The starting design is an antibody Fv that sits against the helices of a UVR domain-containing protein from Pentapetalae, with loops from both its heavy and light chains in contact. Every structure and outcome here is a computed prediction, untested by experiment.

Target: MTRIRSIKEEIDGVNEDMEAAERAYDLSRAAELKYGTLMSLQRHLGEAEKNLSEYRKSGKYFLREEVTDLDIAEIVNK

Starting design: VH: EVQLVESGGGLVQPGGSLRLSCAASGYTFTDYMIHWVRQAPGKGLEWIGGIPPKVGVPIFSPKFKGRFTISADTSKNTAYLQMNSLRAEDTAVYYCARDNDEYGLAYWGQGTLVTVSS VL: DIQMTQSPSSLSASVGDRVTITCRASSSKLYLDVHWYQQKPGKAPKLLIYSTSYLQSGVPSRFSGSRSGTDFTLTISSLQPEDFATYYCQQDYSGFTFGQGTKVEIK

In silico complex, binder last:
């Protein structure tokens, strides 16, 4: 379980809840999800992606002698 | 520079209505959500609701759904709080504040006092 | 909505003391963040700390924020006379809710 993958999975769940609220014509609920929970998760995703980009540009993965893309929050093949 | 100015406060009788305005300047009005927060004398901060001005669909604290409405006029860079069926416990200073994409409420107005008294 | 329970409701401390104020969230959401505000009498709240631990521009470095589980903490490392105020935490992950406030009195 990586940080970026974990955040994206939560975003997917929130998007499903937003779609359900829209189908129910509960526009206030949909707005709460979009401008509250979803926005918070997107902020965390942006920070995690920025950290990964900076890690890759720094060359630190070469210093650790790893052969695959590294994401400090992503550890794995599934 | 970002500036928020509330207006429309005053004395109103129980059961009355009042509309507050929050005039925004110094930024692109449609880029950020506007919130309404109130504070009764000697009490803490209480979030009422907010509106993303581009979309125009407000969100509310469950406590305030039904009696209060929030709207925005993007041609005037102004958000509104319409308060109906006012009660004595609605006596408070009403602030508007700009959300910084959930990096906190960094910009606040000075507040406008609403007094509900017979 | 996530409720924030703030403690203590008030405290009294001397200049130079270390002060700790805690907000407890009603839910253990991993990506929950808390913002901290200072309010002086007759003034609008002022943002001090955003996203749990980041210092807002212009705020003295004696202020800091942290999280442990569902507990979020504001710390003033060495209390100054100008820190007499009421402090509020606020979350915006699920709903928008403030803690009840902590009044800091300087002796």
């Amino acid at each position: 379980m990586t940080r970026i993958r974990s955040i994206k999975e939560e975003i997917d769940g929130v998007n499903e809840d937003m779609e359900a609220a829209e189908r129910a014509y509960d526009l206030s609920r949909a707005a709460e999800l979009k401008y509250g929970t979803l926005m918070s998760l997107q902020r965390h995703l942006g920070e995690a992606e920025k950290n990964l980009s900076e890690y890759r540009k720094s060359g630190k993965y070469f210093l650790r002698e790893e052969v695959t893309d590294l994401d400090i929050a992503e550890i794995v093949n599934k | 520079e970002v500036q928020l100015v509330e207006s429309g406060g005053g004395l109103v009788q129980p059961g009355g209505s009042l509309r507050l305005s929050c005039a925004a300047s110094g930024y692109t009005f449609t880029d950020y959500m506007i919130h309404w927060v109130r504070q009764a004398p000697g009490k803490g901060l209480e979030w009422i609701g907010g509106i993303p001005p581009k979309v125009g669909v407000p969100i509310f604290s469950p406590k305030f759904k039904g009696r209060f409405t929030i709207s925005a006029d993007t041609s005037k860079n102004t958000a509104y709080l319409q308060m109906n069926s006012l009660r004595a416990e609605d006596t408070a200073v009403y602030y508007c504040a700009r959300d910084n994409d959930e990096y906190g409420l960094a910009y606040w107005g000075q507040g406008t006092l609403v007094t509900v008294s017979s | 909505d996530i409720q924030m329970t703030q403690s203590p409701s008030s405290l009294s401390a001397s200049v130079g003391d270390r002060v700790t104020i805690t907000c407890r969230a009603s839910s253990s959401k991993l990506y929950l963040d808390v913002h901290w505000y200072q309010q002086k009498p007759g003034k609008a709240p002022k943002l001090l700390i955003y996203s749990t631990s980041y210092l807002q521009s212009g705020v003295p470095s004696r202020f800091s924020g942290s999280r442990s589980g569902t507990d979020f903490t504001l710390t003033i490392s060495s209390l100054q006379p100008e820190d007499f105020a009421t402090y509020y935490c606020q979350q915006d992950y699920s709903g928008f809710t403030f803690g009840q406030g902590t009044k800091v009195e300087i002796k």

Numbering runs sequentially along each chain. Antibody residues are marked heavy or light, and all others belong to the target.

CDR-H2 covers L27, A31, E32 and Y35, while CDR-H3 lies over G36, M39 and R43. Light Y31 nestles among I7, E10, L41 and H44, light Y93 rests on T37, S40 and L41, and light D33 forms a salt bridge with R43. Each mutant is built on the working design, meaning the best so far, and compared with it.

Problem: What happens with heavy Y103P in CDR-H3 and light Y31I in CDR-L1?

Solution: The pair is predicted to be harmful. Heavy Y103 lies against R43, and light Y31 adds a hydrogen bond to S6 to its broad packing. Smaller side chains may cover these surfaces poorly, but the mutant cannot be placed reliably.

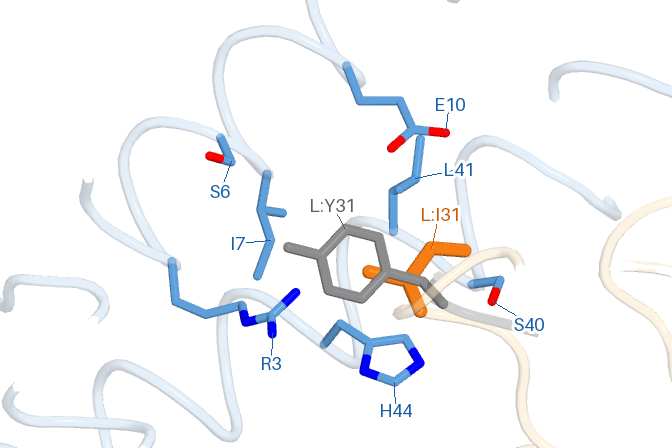
Light Y31I near S6, I7, E10, L41 and H44, with the old side chain gray, the new one orange and target residues blue. Each close-up shows one of several predicted models, with close polar atoms joined by dashes; a bond that most other predictions lack is treated as absent in the text.

Problem: How does light Y31F fare alone?

Solution: It is predicted to be harmless, with no real gain, so tyrosine stays. Phenylalanine keeps the ring without the hydroxyl, suggesting that the hydrogen bond to S6 is dispensable, though the new pose is uncertain.

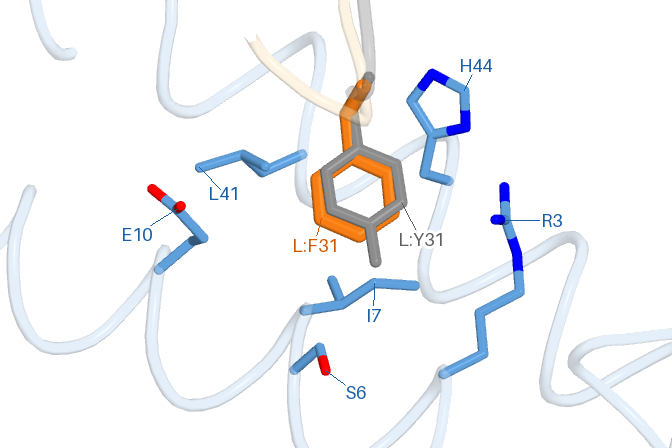
Light Y31F among S6, I7, E10, L41 and H44.

Problem: What about light Y31L with heavy E102Q in CDR-H3?

Solution: The prediction is that they are harmful. Heavy E102, which touches G36 and M39, loses its charge, and the ring beside I7 and L41 disappears. With no dependable pose, neither mutation can be singled out.

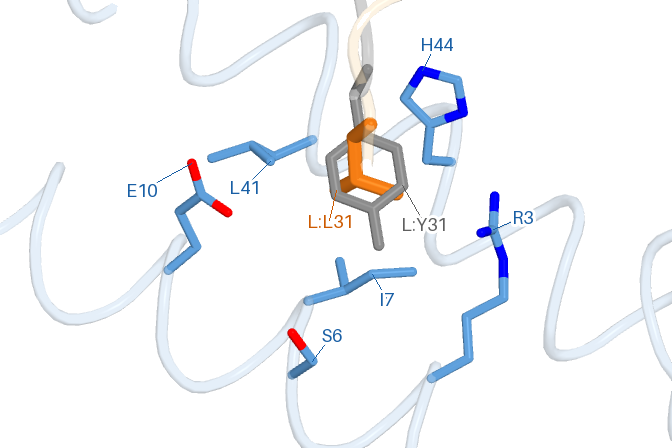
Light Y31L beside I7, E10, L41 and H44.

Problem: What does light Y93L do in CDR-L3?

Solution: This mutation is predicted to be harmful. The tyrosine hydrogen-bonds to E10 while lying across T37, S40 and L41. Leucine's placement is unclear, but it cannot supply that bond and probably covers less surface.

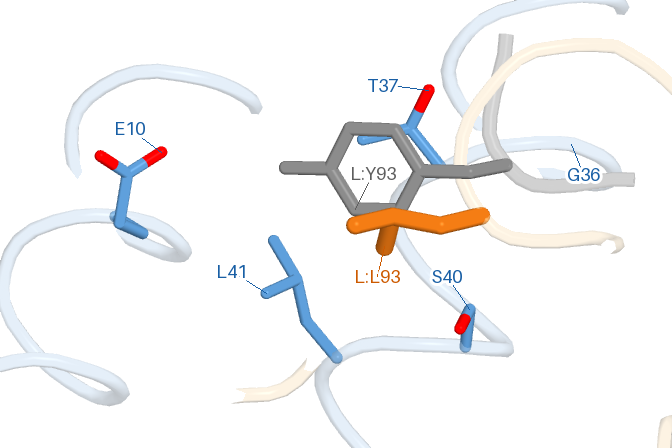
Light Y93L with E10, T37, S40 and L41.

Problem: How do heavy E102T, heavy Y103Q and light Y31Q work together?

Solution: They are predicted to be harmful. Flexible polar side chains replace the rings against R43 and the I7/L41 patch. Lost packing is a plausible cause, although no trustworthy pose emerges.

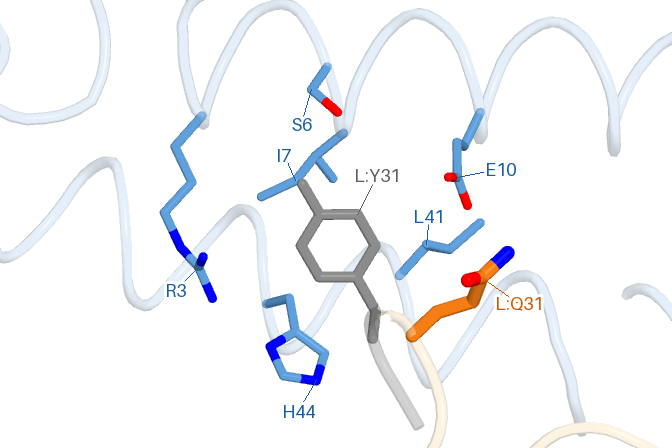
Light Y31Q laid onto the earlier pose, near I7, E10, L41 and H44.

Problem: Does heavy I59F in CDR-H2 make a difference?

Solution: Hardly any: it is predicted to be harmless and is not kept. Isoleucine touches A31 and E32, and phenylalanine also reaches S28 and Y35. Meanwhile, heavy D101 loses M39 and heavy E102 loses G36, which may cancel the gain.

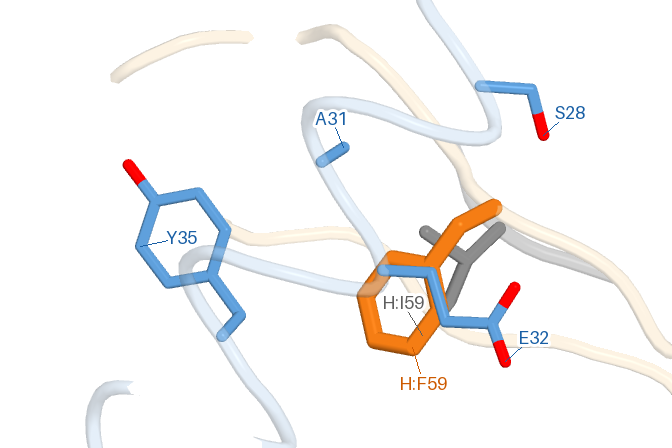
Heavy I59F beside S28, A31, E32 and Y35.

Problem: What comes of light S51Y in CDR-L2?

Solution: The swap is predicted to be harmful. The small serine hydrogen-bonds to R43, and a tyrosine may crowd that spot, though its contacts cannot be established.

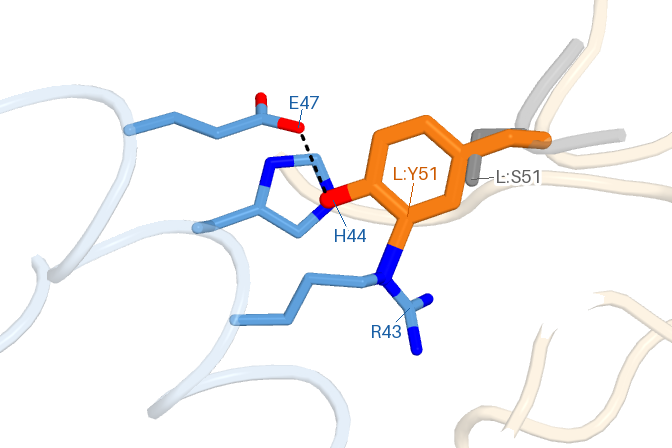
Light S51Y near R43, H44 and E47.

Problem: What is the effect of heavy E102L in CDR-H3?

Solution: It is predicted to be helpful and enters the working design. Leucine keeps the contacts with G36 and M39 and the backbone hydrogen bond to R43, and it packs against S40 where glutamate made a hydrogen bond. A nonpolar side chain may suit this stretch because burying a charge is costly.

Elsewhere, heavy K65 pairs with D26, and the backbones of heavy F60 and light G95 bond to S28 and E32, respectively. Light Y93 stops packing against S40.

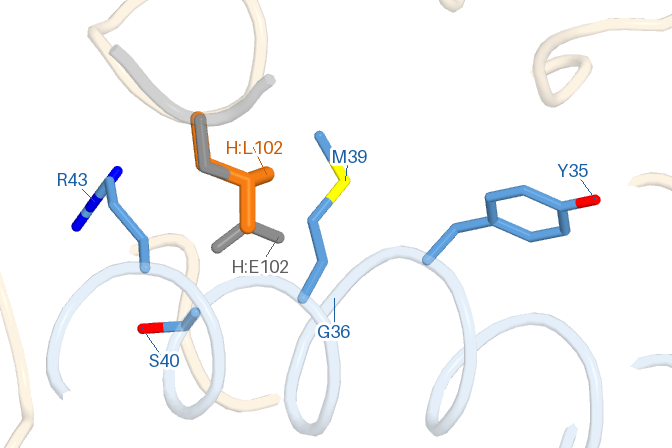
Heavy E102L with G36, M39, S40 and R43.

Problem: What happens when heavy V57I in CDR-H2 and heavy G104I in CDR-H3 accompany light Y31F?

Solution: The trio is predicted to be helpful, and all three carry forward. Heavy I104 leans on R43, where glycine had no lasting contact, while heavy I57 only grazes L27 and A31, which valine packed against. Light F31 keeps the tyrosine's neighbors, touching S6 without a hydrogen bond.

The pose also shifts: heavy K65 trades D26 for E32, heavy L102 packs against R43 and heavy Y103 meets M39, while heavy F60 releases S28 and heavy D101 leaves M39. Light Y31F was neutral earlier, which hints that the heavy mutations matter, but neither is tested alone.

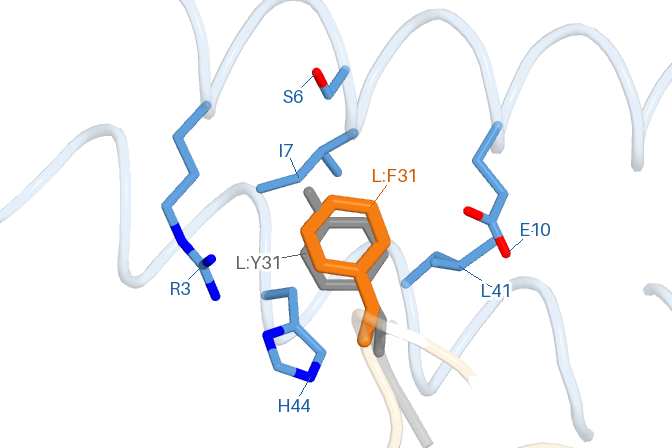
Light Y31F amid R3, S6, I7, E10, L41 and H44.

Problem: What about light D33L in CDR-L1, with light Y93F and light F96L in CDR-L3?

Solution: This mutant is predicted to be very harmful. Leucine cannot reproduce light D33's salt bridge to R43 or hydrogen bond to H44, and light Y93 loses the hydroxyl that serves E10. Light F96, next to G36, also shrinks. The polar losses are likely suspects, but the pose is unresolved.

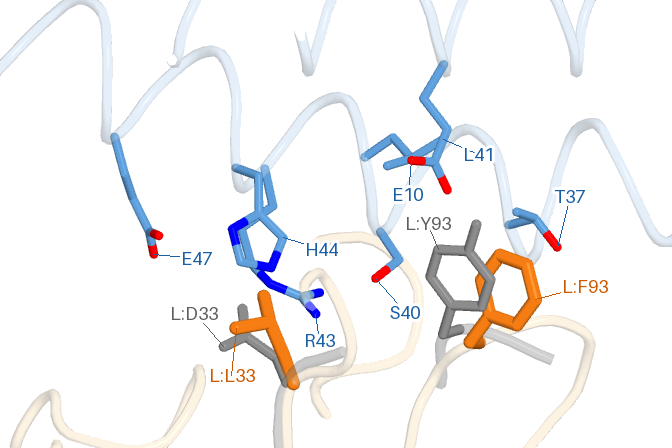
Light Y93F and light D33L laid onto the earlier pose, with E10, T37, R43 and H44.

Problem: How does CDR-L1 respond to light F31N, light L32S and light D33Y?

Solution: Together they are predicted to be severely harmful. Light L32 only brushes H44, so losing its neighbors' aromatic packing and salt bridge to R43 probably matters more. The new contacts are too uncertain to read.

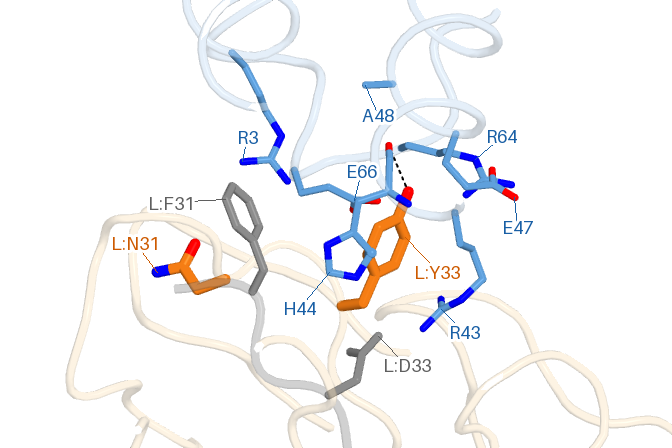
Light F31N and light D33Y, shown with R3, R43, H44 and E47.

Problem: What follows from heavy I59R, heavy Y103V and light S51Y?

Solution: A strongly harmful effect is predicted, with no settled pose. The original residues pack against A31 and E32, touch M39, and hydrogen-bond to R43 and E47, respectively. Light S51Y was unfavorable alone and may contribute again.

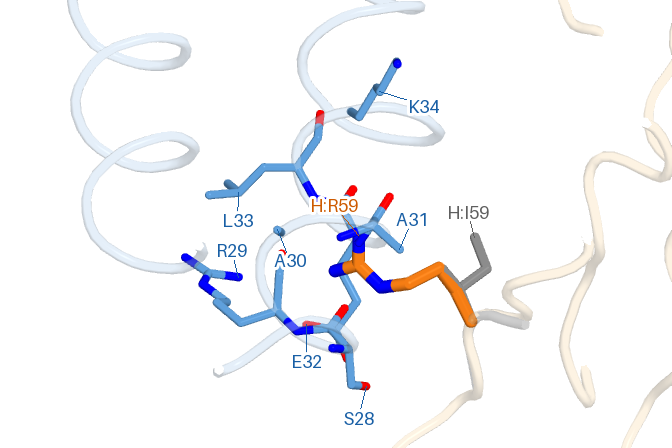
Heavy I59R laid onto the earlier pose, near S28, A31 and E32.

Problem: What do light Y54R in CDR-L2 and light G95L in CDR-L3 do?

Solution: They are predicted to be helpful as a pair and join the working design. Light Y54 only skimmed E47 and N51, whereas arginine forms a salt bridge with E47. Light G95 had no stable contact in the shifted pose, but leucine packs against E32 and makes a backbone-to-backbone hydrogen bond with G36. Either mutation could explain the gain.

Heavy I57 also settles onto L27 and A31, and heavy I59 reaches Y35. In exchange, light D92 loses a hydrogen bond to S40, light Y93 its packing on T37, and light F96 its contact with G36.

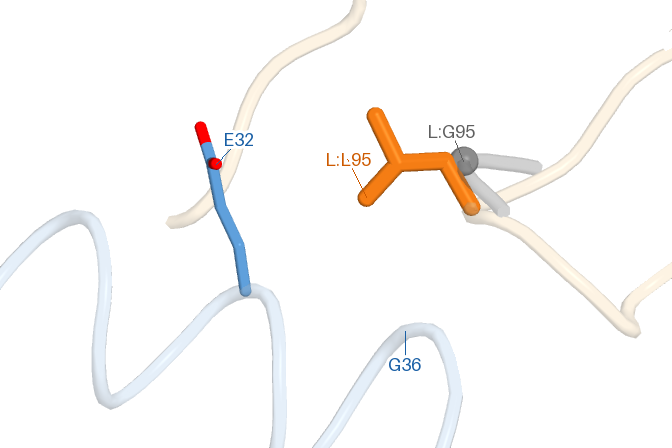
Light G95L beside E32 and G36.

Problem: How do heavy I104W, light D33H and, in CDR-L3, light D92T fare?

Solution: The combination is predicted to be very harmful. All three original residues engage R43, the isoleucine by packing and the aspartates through salt bridges. Removing the acids while adding bulk probably leaves that arginine poorly accommodated, though no reliable structure shows this.

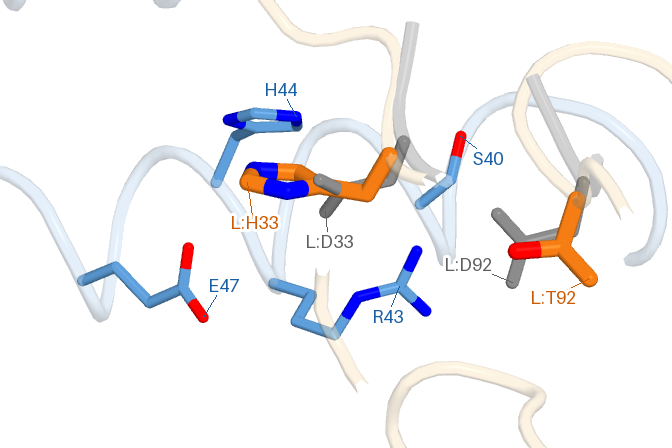
Light D33H and light D92T laid onto the earlier pose, with S40, R43, H44 and E47.

Problem: What if heavy V55E in CDR-H2 comes with heavy L102G and heavy Y103G?

Solution: The result is predicted to be harmful. Heavy V55 barely reached Y35, while glutamate packs against it, hydrogen-bonds to it and pairs with K34. However, the glycines give up packing on R43 and M39, although the backbone bond to R43 survives. Heavy D101 picks up R43 as light H35 loses it. Lost packing and a floppier CDR-H3 may outweigh the new bonds.

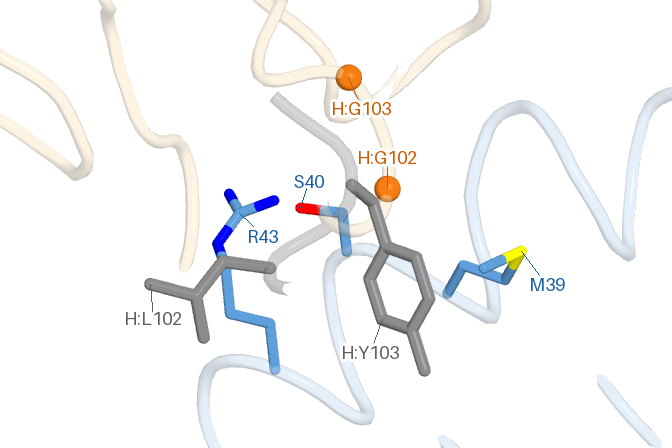
Heavy L102G and heavy Y103G near M39, S40 and R43, with the old binder laid onto the new pose.

Problem: Do heavy P58A in CDR-H2 and light S94Q in CDR-L3 change anything?

Solution: They are predicted to be harmless but bring no gain and are left behind. Heavy position 58 loses a faint contact with S28, and light position 94 skims G36 and T37 either way. Both appear peripheral.

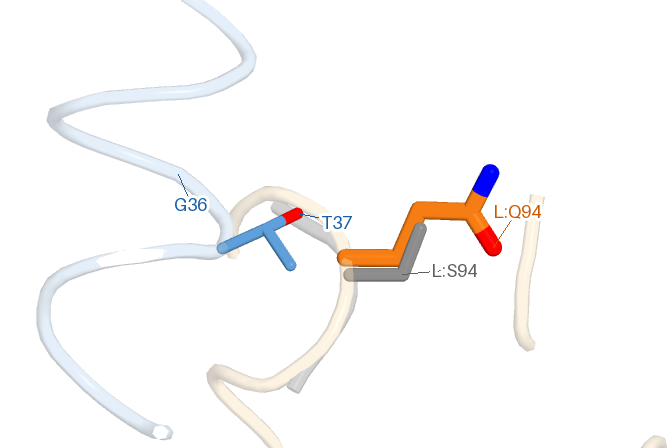
Light S94Q next to G36 and T37.

Problem: What about heavy I59M, light D33E and light R54K?

Solution: Though chemically conservative, the set is predicted to be highly harmful. Heavy I59 fits against A31, E32 and Y35, light D33 pairs with R43, and light R54 pairs with E47. The charges are preserved, so length and shape may be what count, but the mutant's pose is too doubtful to say where.

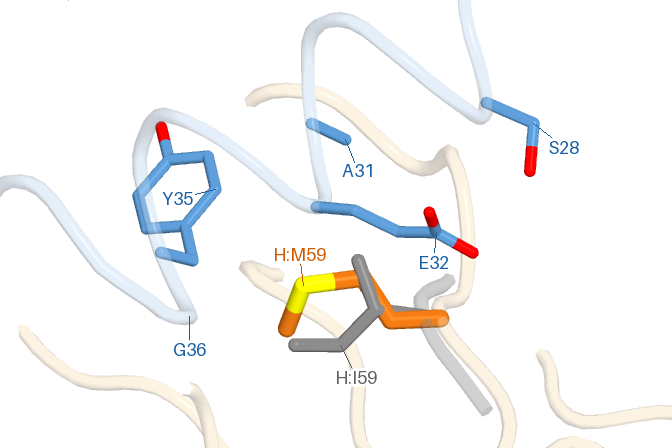
Heavy I59M laid onto the earlier pose, near A31, E32 and Y35.

Problem: What happens with light F31D, light Y93N and light S94T?

Solution: These are predicted to be harmful. Light D31 still touches I7, L41 and H44, but loses R3 and S6 and puts a negative charge near E10. Light N93 makes only glancing contacts where tyrosine bonded to E10 and T37, and light position 94 stays marginal. New links from light K29 to E10 and light R54 to N51 apparently cannot compensate.

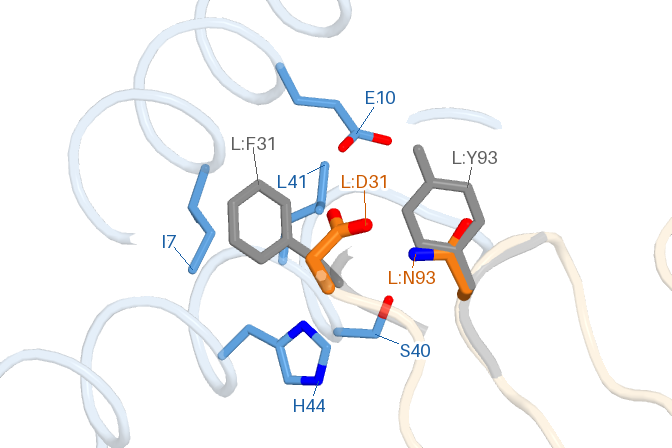
Light F31D and light Y93N near I7, E10, L41 and H44, with the old binder laid onto the new pose.

The best design overall carries heavy V57I, E102L and G104I, and light Y31F, Y54R and G95L. It is predicted to be far better than the start, with a confidently modelled interface.

Final design: VH: EVQLVESGGGLVQPGGSLRLSCAASGYTFTDYMIHWVRQAPGKGLEWIGGIPPKVGIPIFSPKFKGRFTISADTSKNTAYLQMNSLRAEDTAVYYCARDNDLYILAYWGQGTLVTVSS VL: DIQMTQSPSSLSASVGDRVTITCRASSSKLFLDVHWYQQKPGKAPKLLIYSTSRLQSGVPSRFSGSRSGTDFTLTISSLQPEDFATYYCQQDYSLFTFGQGTKVEIK

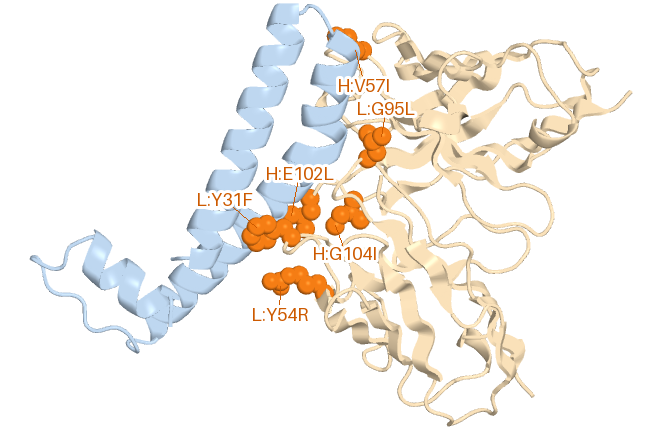
The final complex, with the target pale blue, the binder pale orange and side chains that differ from the start as orange spheres.

The predictions favor a binder that surrounds R43 with both charge and packing: aspartates at light 33 and 92, a hydrogen bond from light H35, and nonpolar side chains at heavy 102 and 104. Nearby, they favor a small serine at light 51 and an arginine at light 54 facing E47.

On the I7/L41 side, they favor an aromatic ring at light 31 and a tyrosine at light 93 that reaches E10. From L27 to M39, the preferred cover is largely hydrophobic, supplied by heavy M33, P52, I57, I59 and Y103 and by light L95, with heavy K65 pairing with E32.

The predictions argue against removing the rings at light 31 and 93, putting tyrosine at light 51, or stripping heavy 102 and 103 to glycine. Above all, they favor leaving light D33 alone: every mutant that replaces it, even with glutamate, fares far worse. Like many of these preferences, that is an inference from mutations made in groups.